The target is a bacterial phosphoribosyl-AMP cyclohydrolase, or possibly one domain of it. The site spans a largely hydrophobic helical surface, the strands beside it and a few loops, and the binder is a 118-residue nanobody.

Target sequence: MTIGKAFTDKGDFTKAAENHIDTLYAFEAGPVLFKPTKAADAQFRTTREAALSYFVGGNDTYKEDHGFAIHPWTNVRFENTANYIHGDYAVAMGNYFFTQLDGSDVKVEYTFGYIKGQNGKLKINLHHSSVPFSS

Starting nanobody: EVQLQASGGGLVQPGGSLRLSCAASGISLDILNMSWYRQAPGKQREVVATINQFGIGYYQDSVEGRFTISRDMAKNTVYLQMNSLKPEDTAVYFCNAFNIFIPGLAYWGQGTQVTVSS

In silico complex, binder last:
């Protein structure tokens, strides 16, 4: 079974992606400590540009990027293991399972750190993501 | 409380059309990926189409060219326009919503029945 794709306007897509990154991640408060799963060459993405490239691709500086957020995920299930809350910070870790169009799951480990933005909404300032160890 | 309300199912003849709606309440679509799944009697639930938080839609091959996923941000609703319906499209259709950045942000709606029969 082959997976089909419909395109939208790339200009609108890029601006929407920037708005989502700015809404969810605390780049206005400093660097976000981001190590995404599928980054091998530039594995730490602590600037807004580097993080945006990981999620949507299309940046020649980060040629390894294919756009994690534009991959056709159909579901995600979180299996949280532990939280730590101290003052204005919260940290959570666990598994998330990304469901592909063919129904298979990809198991990924996360650690998220959150701070409260000025509007009281949580924003990510730590995102470490990896696959479980295998030998 | 977050709720997803799927509607728009019904009985239709082969070649007909239906539009399914999935209205979200308690959360904004601007941070959600949303999918339509279907389940025929005795079969496993399968994805039909998904739309990511940026508005890009993806389809199973069996429905590509016949089905269109779209969203209306003002109504906080995702649609599945189903054209050229076939008896094989008969199933209960479900919508789900999820966010890949926020733990615990994954929801399922109740299903709506689509029956394609002469």
């Amino acid at each position: 079974m082959t997976i089909g794709k419909a395109f939208t306007d790339k200009g609108d897509f890029t601006k929407a992606a920037e708005n989502h990154i700015d809404t969810l991640y605390a780049f206005e408060a400093g660097p976000v400590l981001f190590k995404p799963t599928k980054a091998a060459d530039a594995q730490f993405r602590t600037t807004r540009e580097a993080a945006l490239s990981y999620f949507v691709g299309g940046n020649d500086t980060y040629k390894e990027d294919h756009g994690f957020a534009i991959h056709p995920w159909t579901n995600v299930r979180f299996e949280n293991t532990a939280n730590y809350i101290h003052g204005d910070y919260a940290v959570a870790m666990g598994n998330y399972f990304f469901t592909q169009l063919d129904g298979s799951d990809v198991k990924v480990e996360y650690t998220f750190g959150y701070i409260k933005g000025q509007n009281g909404k949580l924003k990510i300032n730590l995102h470490h993501s990896s696959v479980p160890f295998s030998s | 409380e977050v709720q997803l309300q799927a509607s728009g199912g019904g009985l239709v003849q082969p070649g007909g059309s239906l539009r399914l709606s999935c209205a979200a309440s308690g959360i904004s679509l601007d941070i959600l990926n949303m999918s339509w799944y279907r389940q025929a009697p005795g079969k496993q639930r399968e994805v039909v189409a998904t739309i990511n938080q940026f508005g890009i839609g993806y389809y199973q091959d069996s429905v590509e060219g016949r089905f269109t996923i779209s969203r209306d941000m003002a109504k906080n609703t995702v649609y599945l326009q189903m054209n050229s319906l076939k008896p094989e499209d008969t199933a209960v259709y479900f919508c789900n919503a999820f966010n890949i950045f926020i733990p615990g942000l994954a929801y399922w709606g109740q299903g709506t029945q689509v029956t394609v029969s002469s």

All structures and outcomes here are computed predictions, so experiments might show something different. Numbering runs sequentially along each chain and follows no antibody scheme.

At the outset, the nanobody's CDR2 lies against target F13, A69 and I70, while CDR3 stretches from target L24 across to F78 and F112. CDR1 and framework residues meet the strand at target T74. Each variant is built on the reference, the best design so far.

Once G57T, I100M and P103E are made together, binding is expected to fall far below that of the starting design. In the reference, binder G57 grazes the target's N-terminal loop, I100 rests on target F68, A69 and F98, and P103 sits among target F78, Y110 and F112. The variant cannot be placed reliably. A charge in that aromatic patch is a plausible cause, though the mutations are not separated.

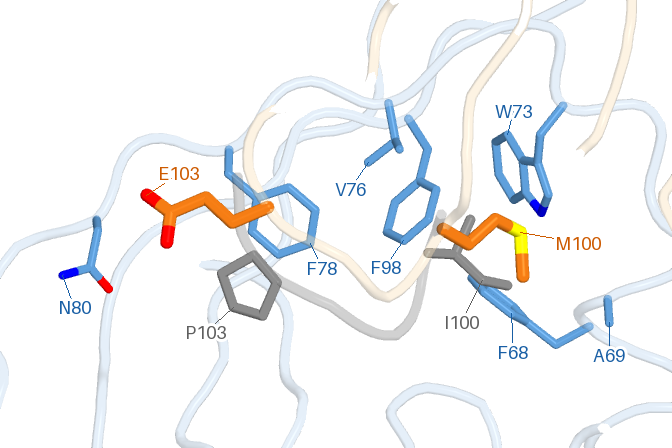
I100M and P103E near target F68, A69, F78 and F98, with old side chains gray, new ones orange and target residues blue. Here and below, any dashes link polar atoms that lie close in one sampled model; the text goes by what most predictions agree on, which may be fewer bonds.

The predicted binding call for S35A with F54Y is a loss. In CDR1, alanine lacks the hydroxyl that bonds S35 to the backbone of target T74. In CDR2, tyrosine keeps the phenylalanine's contacts with target F13, A16, A17, V56, A69 and I70 but loses H20. Either the missing bond or a hydroxyl in a greasy pocket could be responsible.

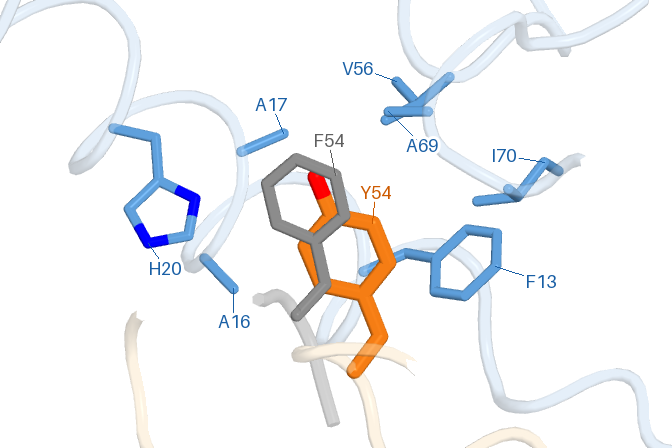
F54Y among target F13, A16, A17, H20, V56, A69 and I70.

As a result of S35H and N99Y, modelled affinity drops sharply. Binder S35 normally bonds to the target strand, and N99 in CDR3 only brushes target L24, V76 and F78. Both replacements are much larger, so crowding is possible, but there is no dependable complex in which to check.

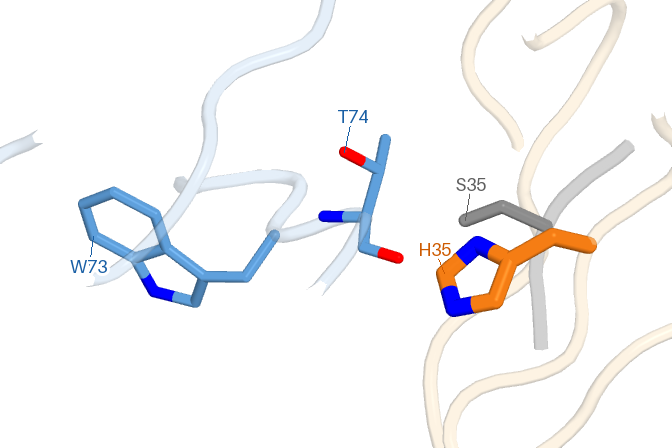
S35H beside target W73 and T74.

Evaluated together, S35A, T50N and G104K badly hurt predicted binding. The first two alter side chains that bond to the backbone of target T74 and W73, respectively, and the third puts a long, charged residue in CDR3 near target F78. The new arrangement is uncertain, so a weakened grip on the strand is only an inference.

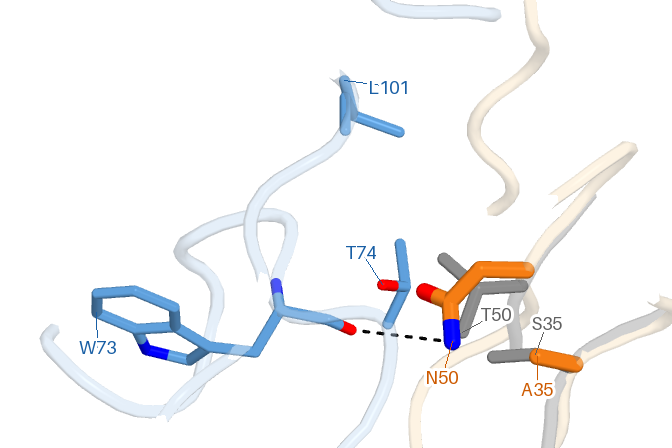
T50N and S35A with target W73, T74 and L101.

With Y58D, I100V and F101H in place, binding is expected to decrease. Binder D58 keeps target P72 but gives up L101 and the tyrosine's bond to the I70 backbone. V100 retains target F98 and trades F68 and A69 for V76. H101 stays on target L24 and Y25, bonds to the latter, and swaps F55 for I124. Binder F54 also loses target I70. The new hydrogen bond apparently cannot offset these losses.

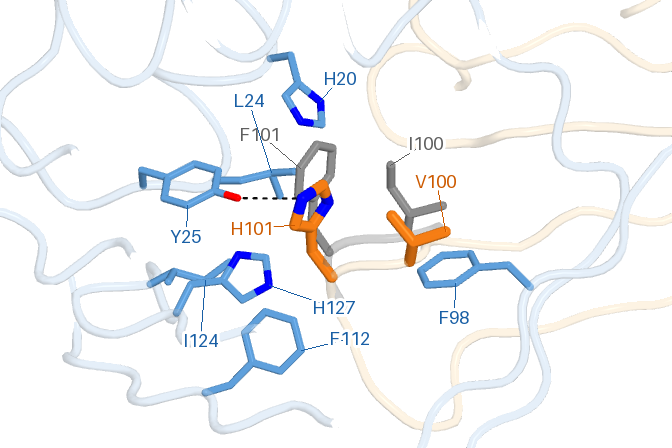
F101H and I100V near target L24, Y25, F98 and I124.

For Q53M with G57E, both in CDR2, the computed call is a gain in binding, and this variant becomes the reference. Methionine still lies against target H20, without the glutamine's hydrogen bond. Where glycine hardly made contact, E57 pairs its backbone with target G4 and K5 and leans on K5, while binder T50 loses its bond to target W73. Either the loop pairing or the less polar side chain at 53 could supply the benefit.

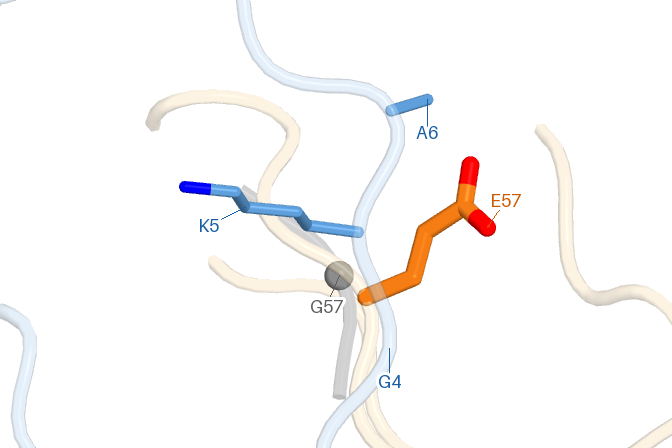
G57E alongside target G4, K5 and A6.

As a result of N99S alone, predicted affinity increases, and the mutation is carried forward. The asparagine skims target H20, V76 and F78, and the serine skims only the last two. Nearby, binder P103 picks up target Y110, a contact missing from the preceding reference. The smaller residue may help indirectly, by letting CDR3 settle against the aromatic patch.

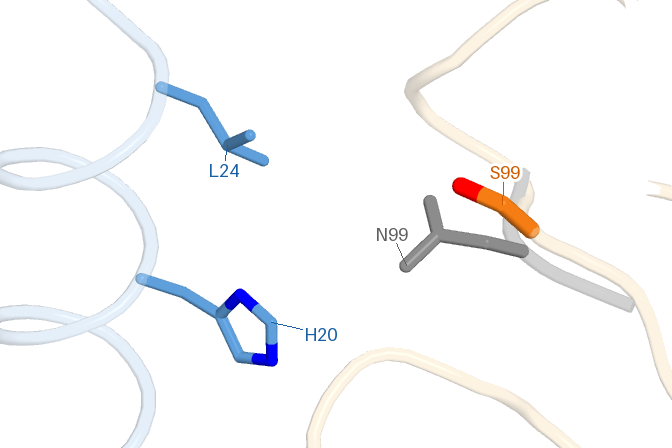
N99S with target H20 and L24.

On evaluation, N33S, E57G and L105M hurt computed binding. Binder position 33 loses a faint contact with target W73, position 57 grazes target A6 in place of G4 and K5, and 105 stays marginal at target F78. Even E57 touches only lightly in this reference, so its earlier backbone pairing is not a fixture. The cost may lie elsewhere: binder Y37 and I56 lose packing against target T74 and I70, respectively, and binder N96 loses its bond to the T74 backbone.

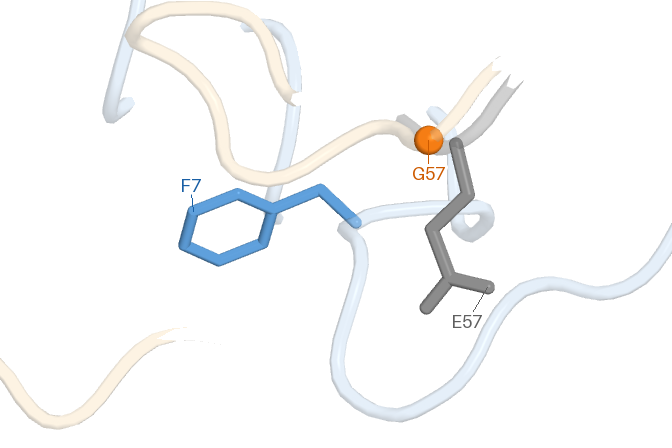
E57G with target F7.

Once G55D and I100T are introduced, binding is expected to weaken. Binder position 55 remains peripheral, moving from target F7 to T8. I100 covers target F68, A69, W73 and F98, whereas threonine reaches only F98. This suggests that a shorter, more polar side chain fills that hydrophobic recess poorly, although G55D may contribute.

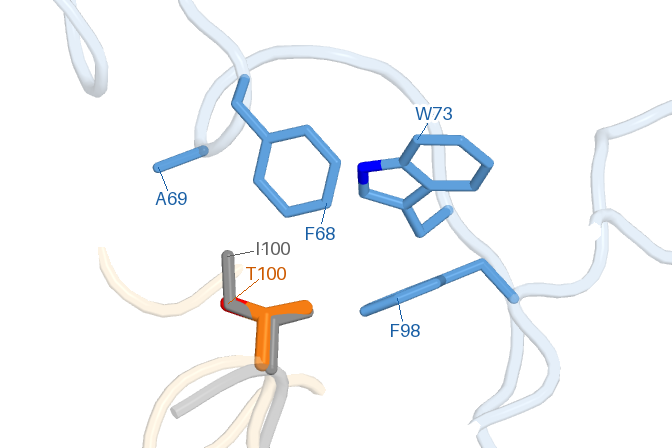
I100T among target F68, A69, W73 and F98.

The predicted binding call for E57Q with Y58F is essentially no change, and the reference stays. Glutamine brushes target G4 and K5 as glutamate does, so the charge seems dispensable. Binder F58 loses the bond to the target I70 backbone but keeps I3 and P72 and adds L101. Binder D61 also loses its bond to target M1. Set beside the variant containing Y58D, this hints that the ring matters more than its hydroxyl.

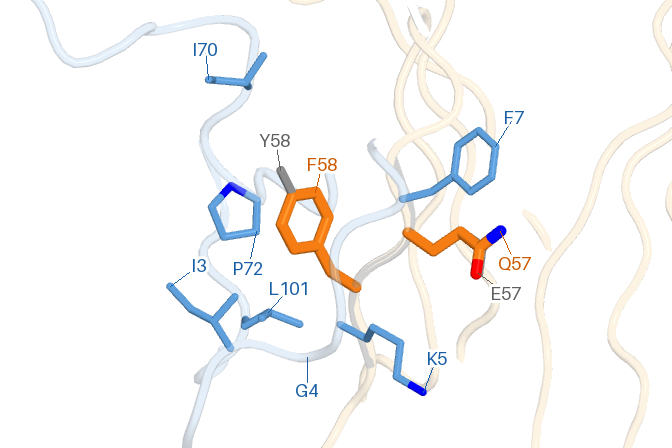
Y58F and E57Q near target I3, G4, K5, I70, P72 and L101.

With N52D, modelled affinity decreases. This CDR2 asparagine lightly touches target A69 and I70, and aspartate keeps only A69, while the bond from binder D61 to target M1 disappears. These small changes explain little, but a charge beside a hydrophobic surface may be costly to desolvate.

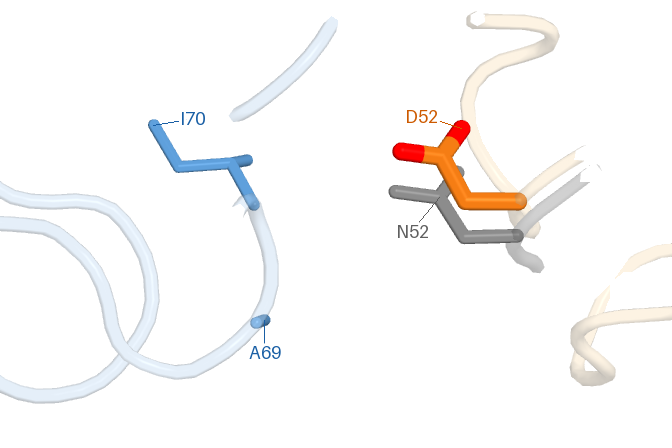
N52D beside target A69 and I70.

Assessed as a pair, E57G and P103E severely hurt predicted binding. Binder position 57 still grazes target G4 and K5, but E103 leaves target Y110 and F112 and lies on F78 and N80. Elsewhere, binder D30 and T50 gain contacts while Y37, Y58 and D61 lose some. Both variants containing P103E fare very poorly, which points to the aromatic patch disfavoring glutamate, though the mutation is never isolated.

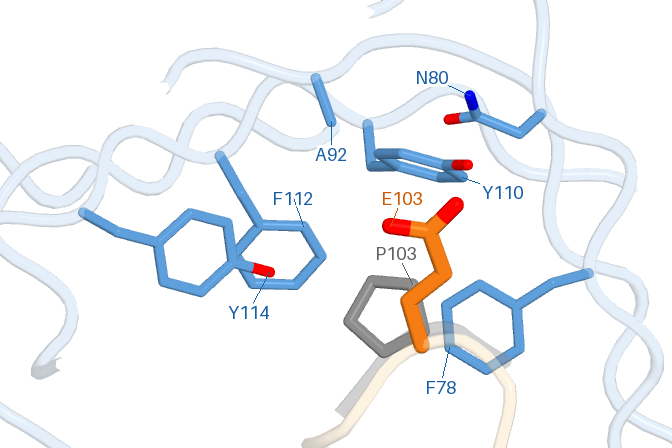
P103E with target F78, N80, Y110 and F112.

Once F98E is made in CDR3, binding is expected to fall far below the reference. The binder's phenylalanine lies along target W73, T74, N75 and V76, and with glutamate there is no trustworthy placement. Here one mutation accounts for the loss, probably because a broad nonpolar cover for the strand becomes a charge that prefers water.

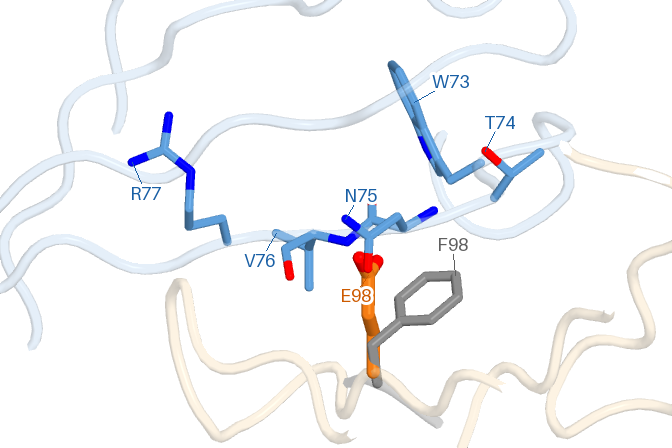
F98E laid onto the reference's pose, with target W73, T74, N75, V76 and R77.

The computed call for S35P with F101L is a large loss of binding. Leucine retains the phenylalanine's partners, target L24 and F55. Proline touches target T74 but cannot make the serine's hydrogen bond, and binder T50 and N96 also lose contacts with T74, as D61 does with target M1. Disruption along the strand looks the likelier cause, without clearing F101L.

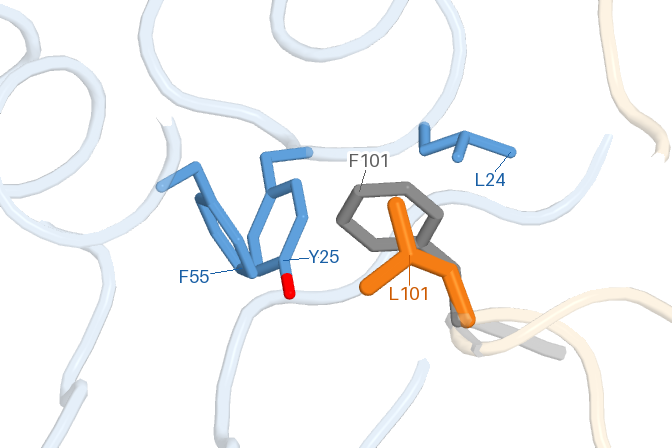
F101L near target L24, Y25 and F55.

As a result of F54L and F98L, predicted affinity falls steeply. Binder F54 normally fills the helical pocket around target F13 and A69, and binder F98 covers the strand. The variant has no well-defined bound arrangement. Since leucine is also hydrophobic, ring size or shape probably matters at one or both positions.

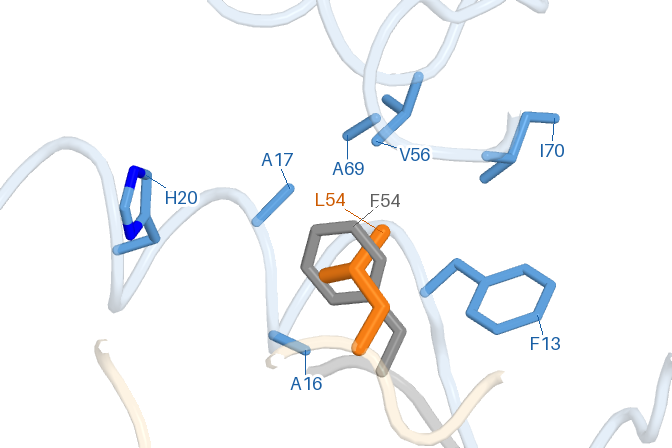
F54L among target F13, A16, A17, V56, A69 and I70.

Evaluated alone, N96H hurts modelled binding. At the base of CDR3, asparagine bonds to both target N75 and the T74 backbone. Histidine bonds to N75 and rests against it but loses T74, and binder Y37, Y58 and D61 shed contacts too. The compact amide seems better suited to bridging these neighbors.

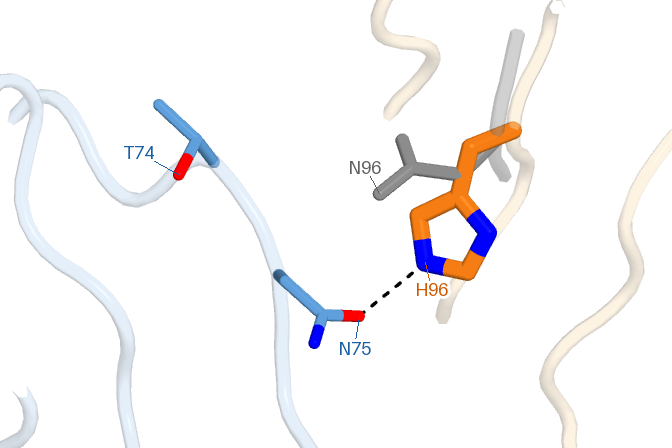
N96H beside target T74 and N75.

With I31T, M34T and I56L in place, binding is expected to increase, and this variant becomes the reference. The direct partners are unchanged: binder position 31 lies on target H20, 56 lies on target F13 and I70, and 34 makes no lasting contact. Elsewhere, binder S35 adds packing against target T74, and binder T50 and Q60 regain bonds to the backbone of target W73 and L101. A subtle reseating may explain the gain, but no single mutation can be credited.

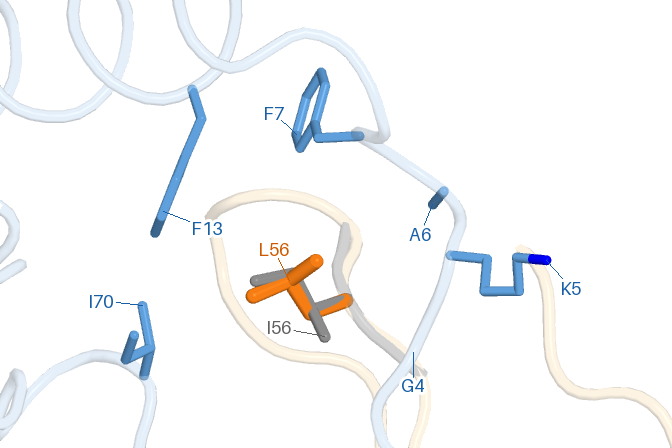
I56L with target F13, I70 and the loop from G4 to F7.

This is the best design overall, predicted to bind far better than the start. It carries I31T, M34T, Q53M, I56L, G57E and N99S.

Final nanobody: EVQLQASGGGLVQPGGSLRLSCAASGISLDTLNTSWYRQAPGKQREVVATINMFGLEYYQDSVEGRFTISRDMAKNTVYLQMNSLKPEDTAVYFCNAFSIFIPGLAYWGQGTQVTVSS

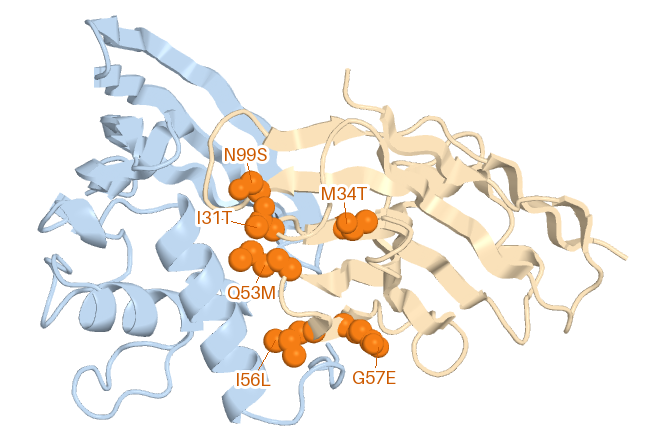
The whole final complex, with the target pale blue, the binder pale orange and side chains that differ from the start as orange spheres.

The predictions favor a binder that combines hydrophobic anchors with compact polar groups along the target strand. Phenylalanine suits binder position 54 in the helical pocket and position 98 over target W73 to V76, with the cleanest evidence at 98. Binder I100, F101 and P103 cover the neighboring nonpolar patches, helped by an aliphatic residue at 56 and an aromatic ring at 58. Binder S35, Y37, T50 and N96 supply the hydrogen bonds around target T74.

The predicted gains leave those anchors and bonding residues in place and adjust their surroundings, most clearly with a small serine at 99. The predictions disfavor acidic residues at binder positions 52 and 98 and histidine at 96. On the less certain evidence of combined mutations, they also argue against glutamate at 103, a smaller side chain at 100 and replacing the serine at 35.